Swapping side chains in a minibinder against RuvC

The target is the bacterial crossover junction endodeoxyribonuclease RuvC.

Target sequence: MIICGIDPGTRTTGYGILDISASNSRYIAHGIISPTDKDLGKRLEAIFKELSKVLDKYSPAEIAVETSFYAINAQSALRLGQVRGVVILAATLMHIPVFEYTPTEVKKATCGYGRAGKAQVATMVRILLGLPKDSLMPEDASDALAVCVCHSSSRLMKGLAI

Starting minibinder sequence: MSRAERDERRLRQLLFRAPGTRDPRTKRRLMRRARTVARRLKRALSELQPEALSEGEKFAKAVLRFAERRLERLRDEAGQ

Here is the predicted structure of the unmutated complex.
Amino acid sequence: MIICGIDPGTRTTGYGILDISASNSRYIAHGIISPTDKDLGKRLEAIFKELSKVLDKYSPAEIAVETSFYAINAQSALRLGQVRGVVILAATLMHIPVFEYTPTEVKKATCGYGRAGKAQVATMVRILLGLPKDSLMPEDASDALAVCVCHSSSRLMKGLAI
Amino acid sequence: MSRAERDERRLRQLLFRAPGTRDPRTKRRLMRRARTVARRLKRALSELQPEALSEGEKFAKAVLRFAERRLERLRDEAGQ
């Protein structure tokens, strides 16, 4: 069973692809989507188009998305909501169920406690998936793979797609 | 820093070296060392109260859980 994890961001959206058909998750791919257009609509269009290509290429059965909002300011919260909406729309058009996880849930599933640092998350992703320590991976992609790991251990008890 | 946290760092270093090692004898030695450190970490954690674990000790417990699964997979691959 192939799953896709998404780390939505205001500047960079990360994605990760795992095969969870066996008890050991198998790494397939990761990437980032970092649109640079000044126009918000064009940036959202780019995210939609690139994500749609990823979903078409890997045909995941389920998508897991991190609800990575913090009350940093209203504008950033709005932007994250817009990106998350685009992700949900792309998944819905392809009839792929979407599951959401909080940052605390992802950190607990990967690192054993909810206040884990980003470096610890990246370390655990590499250990579990058997990736080299020196593998070049953007933080947003490593966070997206962590969402996959969280979903692989949580999906049977989660019970609800959105 | 607790004994569990030190053992976790050592275990993590071995887990990162073993998959990249091409020499079969060196790989088996690294895997044996990793298993020895994992057993020591498991003992150190078992001596602690579960409700009193520090964040570093919780992380070490997570590393142990993932390490045990990773080491089992490496053993199965070596049997190929």

All structures and binding outcomes here are computed predictions, not laboratory measurements.

What happens with p.Glu55Phe? In the starting design, our current lead, Glu55 on binder helix 3 rests against the target's Tyr113 and forms a salt bridge with its Arg115.

Result: Predicted affinity falls sharply, so Glu55 stays. The mutant cannot be placed reliably on the target. A likely reason is that phenylalanine has no negative charge to pair with Arg115.

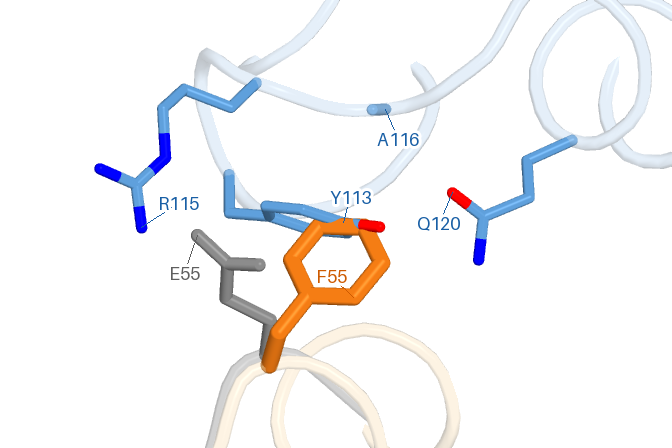
The p.Glu55Phe mutant laid onto the earlier pose, with the old side chain gray, the new one orange, and target residues including Tyr113 and Arg115 blue. Only one of the repeated predictions is pictured each time, with dashes for its possible hydrogen bonds; only those that persist from model to model count as bonds in the text.

How does p.Arg70Lys fare? It keeps the positive charge at a helix 3 position where arginine touches the target's Gly130.

Result: The mutant ranks lower, and Arg70 is kept. Its binding pose is uncertain, so contacts cannot explain the drop, but positive charge alone seems not to be what matters here.

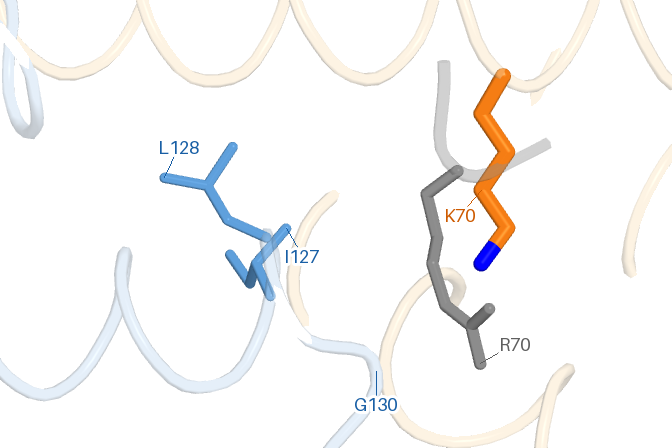
The p.Arg70Lys swap near target Ile127, Leu128 and Gly130.

What does p.Arg12Val do on binder helix 1? Arg12 lies against Thr123 and Ile127 on a target helix.

Result: Predicted affinity rises, and this mutant becomes the current lead. Val12 touches Ile127, and the binder's Leu15 now reaches that residue too. A compact, nonpolar side chain probably suits this greasy spot better than a long, charged one.

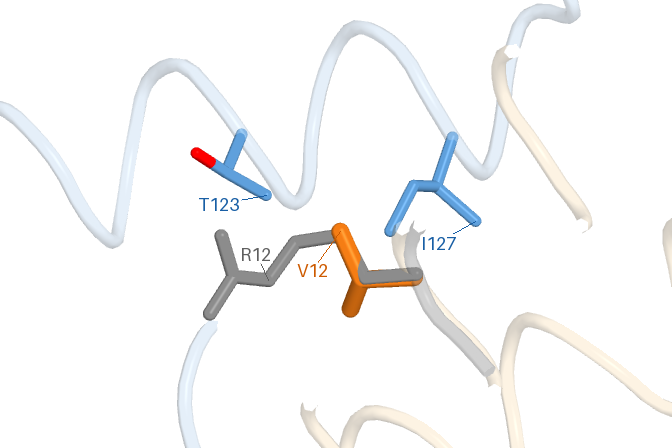
The p.Arg12Val swap beside target Thr123 and Ile127.

Does adding a hydroxyl with p.Ala62Ser matter? Ala62, on helix 3, sits against the target's Cys111.

Result: The swap is expected to hurt badly and is dropped. No dependable pose emerges. One possibility is that the hydroxyl has to shed water at a snug, nonpolar contact without finding a hydrogen bond in return.

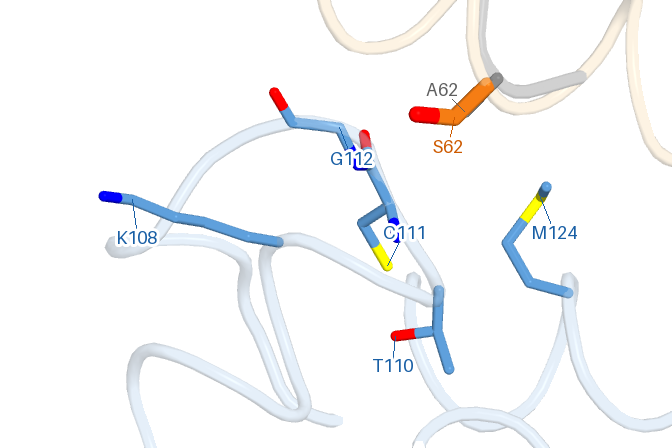
The p.Ala62Ser mutant laid onto the earlier pose, near target Thr110, Cys111 and Met124.

What about p.Pro19Ile? Pro19 belongs to helix 1 and makes no consistent contact with the target.

Result: This mutant scores above the current lead and replaces it. Ile19 meets the target loop at Gly130, Leu131 and Pro132, while the binder's Arg70 gains hydrogen bonds to the backbone of target Ile127 and Leu128. The added packing may be responsible, and removing proline, which cannot donate a backbone hydrogen bond, may also steady the helix.

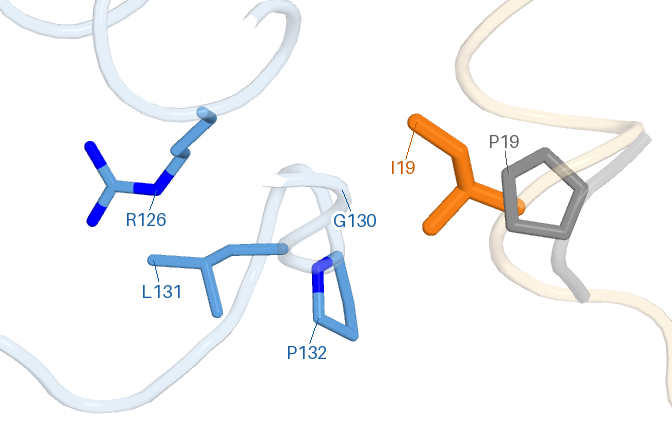
The p.Pro19Ile swap by target Gly130, Leu131 and Pro132.

How does the interface respond to p.Phe59Leu? The ring of Phe59, on helix 3, nestles among the target's Cys111, Tyr113, Gln120 and Met124.

Result: The mutant ranks far lower, so Phe59 remains. The prediction no longer settles on a trustworthy pose. Leucine is also hydrophobic, which suggests that this site depends on the size or flat shape of the ring.

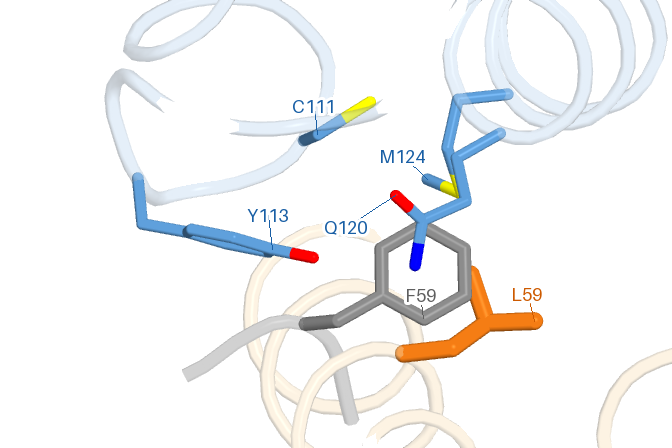
The p.Phe59Leu swap among target Cys111, Tyr113, Gln120 and Met124.

What follows from p.Phe66Ile, farther along helix 3? Phe66 contacts the target's Thr110, Met124, Leu128 and Val149.

Result: Predicted affinity is about unchanged, and the current lead stands. Ile66 touches target Met124, Ile127 and Leu128, while the binder's Arg70 trades its hydrogen bonds to the target backbone for packing against Ile127. The ring appears dispensable here.

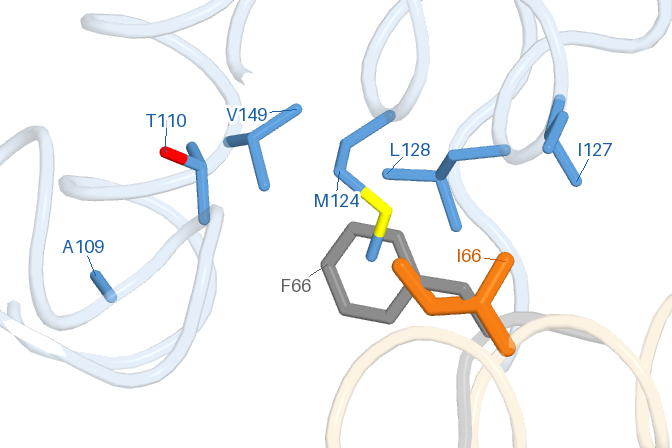
The p.Phe66Ile swap near target Thr110, Met124, Ile127 and Leu128.

And p.Phe66Ala? This leaves a methyl group in place of the side chain that reaches target Thr110, Met124, Leu128 and Val149.

Result: The swap is expected to help, and it joins Val12 and Ile19 in the current lead. Ala66 touches only Leu128, and the binder's Val12 picks up target Thr123. Perhaps the smaller residue lets the helices seat more comfortably, though the contacts alone do not establish that.

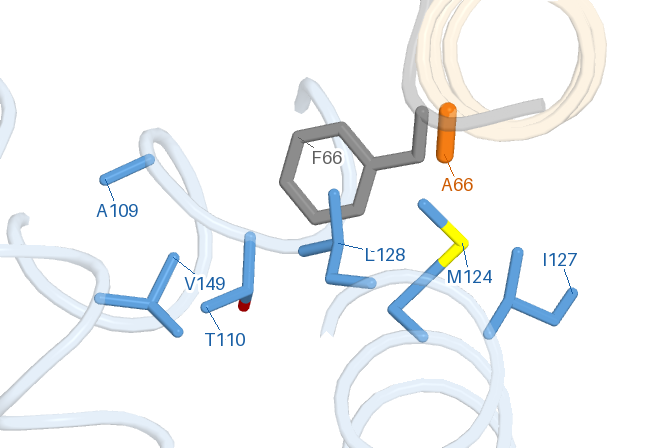
The p.Phe66Ala swap near target Thr110, Met124, Leu128 and Val149.

What is the effect of p.Arg73Lys? Arg73, on helix 3, leans on Asn24 in a target loop.

Result: The mutant ranks about level with the current lead and is not adopted. Lys73 only grazes Asn24, which suggests that this contact contributes little.

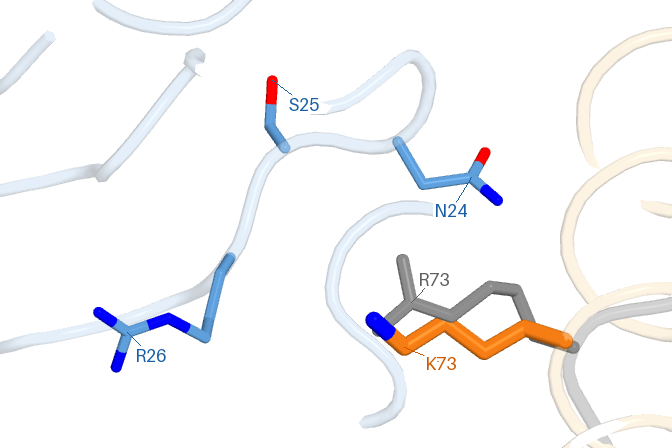
The p.Arg73Lys swap beside target Asn24, Ser25 and Arg26.

What does p.Glu55Asp change? It shortens the acidic side chain that meets the target's Tyr113 and Arg115.

Result: Predicted affinity holds roughly steady, and Glu55 stays. Asp55 preserves both the Tyr113 contact and the salt bridge to Arg115. Set beside the phenylalanine mutant, this suggests that charge matters more than exact length.

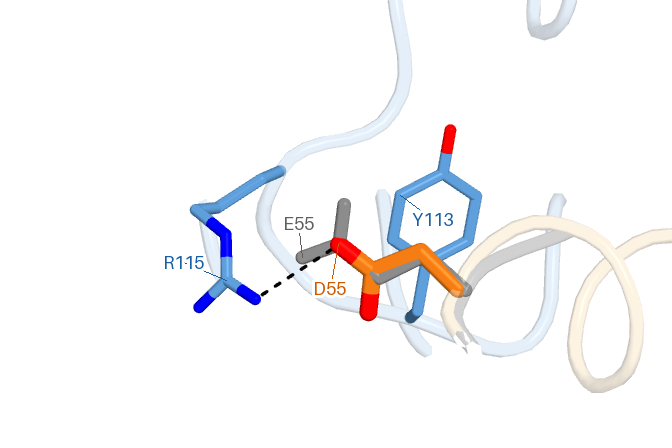
The p.Glu55Asp swap with target Tyr113 and Arg115.

How does removing a positive charge with p.Lys58Gln play out? Lys58, on helix 3, lies along the target's Tyr113.

Result: The two designs score about the same, so Lys58 is retained. Gln58 still rests on Tyr113, so the contact probably relies on the side chain's carbon stem more than its charged tip.

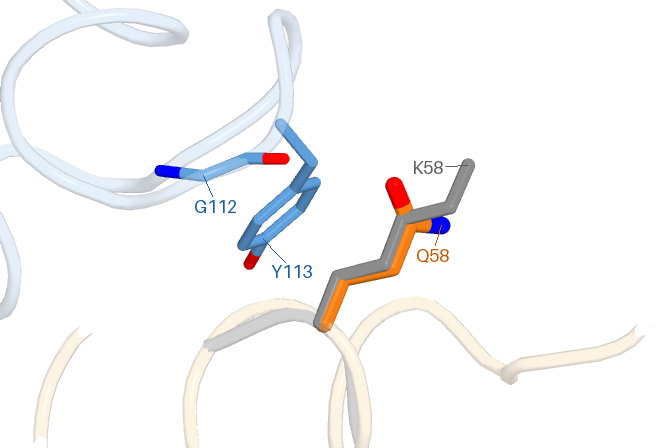
The p.Lys58Gln swap next to target Gly112 and Tyr113.

What happens when p.Ala62Trp puts a large ring system where alanine touches the target's Cys111?

Result: There is no clear change in predicted affinity, and Ala62 remains. Trp62 spreads over target Thr110, Cys111, Gly112 and Met124 without evident benefit. Serine's problem was therefore more plausibly its hydroxyl than its size, although that swap was made in an earlier lead.

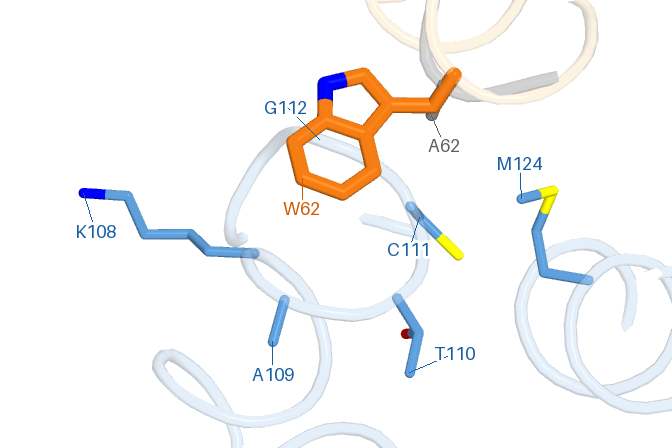
The p.Ala62Trp swap by target Thr110, Cys111, Gly112 and Met124.

Where does p.Arg70Val land? In the current lead, Arg70 hydrogen bonds to the backbone of target Ile127 and Leu128 and touches Gly130.

Result: It ranks roughly even and is not carried forward. Val70 sits against Ile127, and the binder's Arg73 leaves target Asn24 to bond with the Leu128 backbone, while Val12 loses target Thr123. Arg73 may be covering for the missing arginine. Lysine's poorer showing came in the starting design, so the surroundings may matter too.

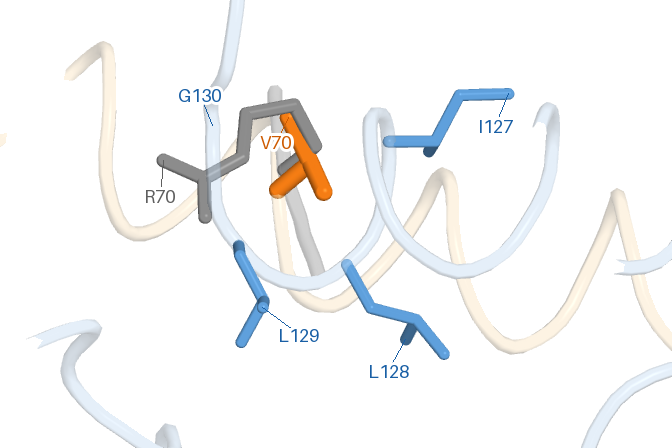
The p.Arg70Val swap near target Ile127, Leu128 and Gly130.

What does p.Ile19Trp bring to helix 1? In the current lead, Ile19's steady contact is with the target's Gly130.

Result: Predicted affinity falls steeply, and Ile19 is kept. Trp19 reaches target Ile127 as well as Gly130, and the binder's Arg70 also gains packing against Ile127. However, binder residues Val12 and Leu15 lose Ile127, and Phe16 loses target Pro132. The bulky ring seems to make its contact at the expense of its helix 1 neighbors.

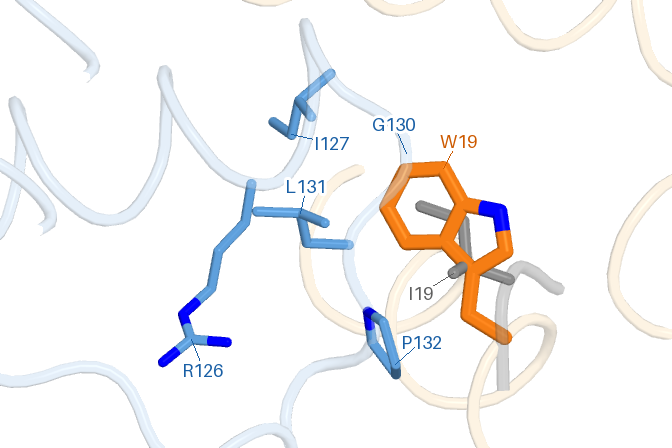
The p.Ile19Trp swap beside target Ile127, Gly130 and Pro132.

How does p.Ala66Tyr compare? The binder's Ala66 touches the target's Leu128.

Result: The mutant scores far below the current lead and is set aside. Tyr66 contacts target Thr110, Met124 and Leu128 and hydrogen bonds to the Ala109 backbone, but the binder's Val12 and Arg73 lose Thr123 and Asn24, respectively. As with phenylalanine, bulk may hinder seating, and burying a hydroxyl could add a cost that the new bond does not repay.

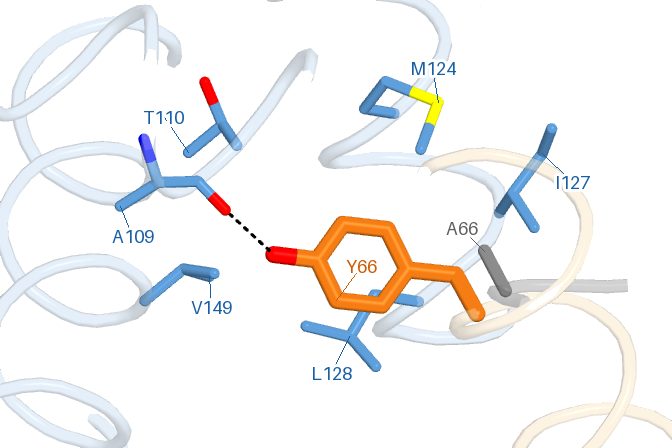
The p.Ala66Tyr swap among target Ala109, Thr110, Met124 and Leu128.

What comes of enlarging an aromatic side chain with p.Phe16Trp? Phe16, on helix 1, spans the target's Thr123, Arg126, Ile127, Pro132 and Lys133.

Result: The swap is expected to hurt, so Phe16 stays. Trp16 retains only Thr123 and Lys133, although the binder's Ile19 gains Pro132. The larger ring probably fits less well between the target's helix and loop.

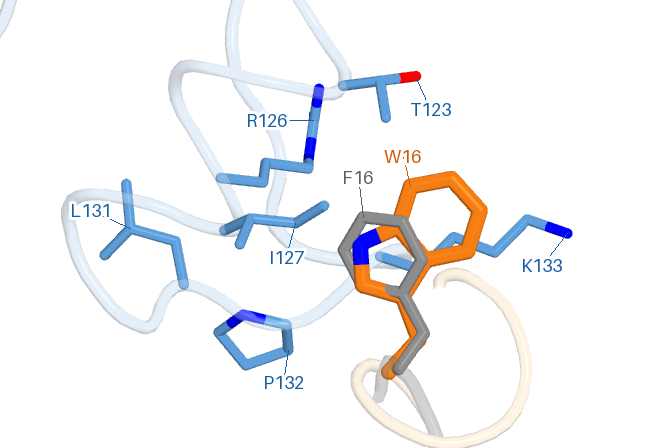
The p.Phe16Trp swap with target Thr123, Arg126, Ile127, Pro132 and Lys133.

What about p.Leu15Asp, next door on helix 1? Leu15 rests against the target's Ile127.

Result: This mutant ranks lower, leaving Leu15 in place. Asp15 hardly reaches Ile127. The binder's Ile19 gains target Leu131 and Pro132, but Val12 loses Thr123, and Arg70 loses its Leu128 hydrogen bond and Gly130 contact. A short, charged side chain is likely a poor partner for isoleucine.

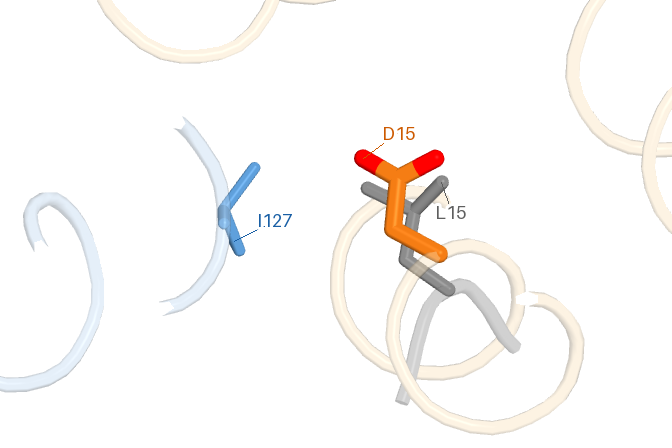
The p.Leu15Asp swap beside target Ile127.

Does p.Gln13Leu make a difference? Gln13, also on helix 1, has no lasting contact with the target.

Result: Predicted affinity is essentially flat, and Gln13 stays. Leu13 makes no steady contact either, while the binder's Arg73 loses target Asn24. Added hydrophobicity presumably offers little at a position that does not meet the target.

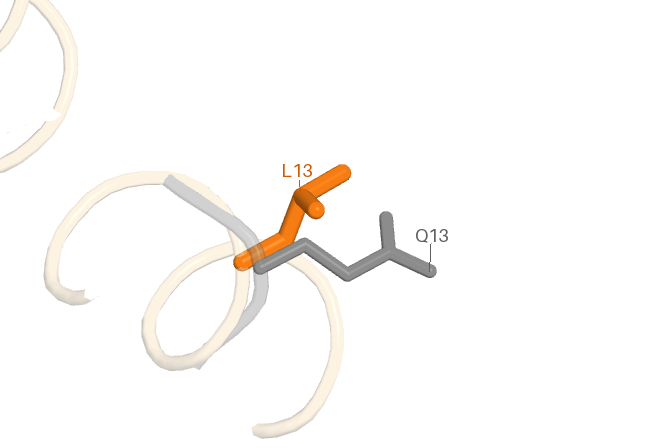
The p.Gln13Leu swap, with no target residue close enough to draw.

The best design overall carries p.Arg12Val, p.Pro19Ile and p.Phe66Ala. It ranks far higher than the start, and its interface is predicted with confidence.

Final sequence: MSRAERDERRLVQLLFRAIGTRDPRTKRRLMRRARTVARRLKRALSELQPEALSEGEKFAKAVLRAAERRLERLRDEAGQ

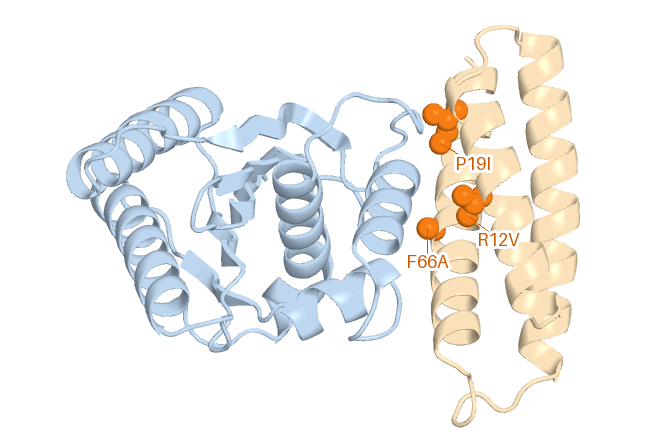
The final complex, with the target pale blue, the binder pale orange, and side chains that differ from the start as orange spheres.

So what does RuvC want from a binder? On helix 1, the predictions favor a nonpolar face around target Ile127 and the loop that follows it: compact valine at 12, leucine at 15, phenylalanine at 16 and isoleucine at 19. They disfavor the charged residues tried at 12 and 15, and tryptophan at 16 or 19.

On helix 3, they favor an acid at 55 to pair with target Arg115, phenylalanine at 59 against target Cys111, Tyr113, Gln120 and Met124, a nonpolar residue at 62, and a small alanine at 66. Positions 58 and 73 tolerate the swaps tried. Arg70 bonds to the target backbone, though valine is predicted to do about as well. The choices to avoid are phenylalanine at 55, leucine at 59, serine at 62, an aromatic ring at 66 and, at least in the starting design, lysine at 70. Throughout, the predictions favor side chains that fit alongside their neighbors over those that simply touch more of the target.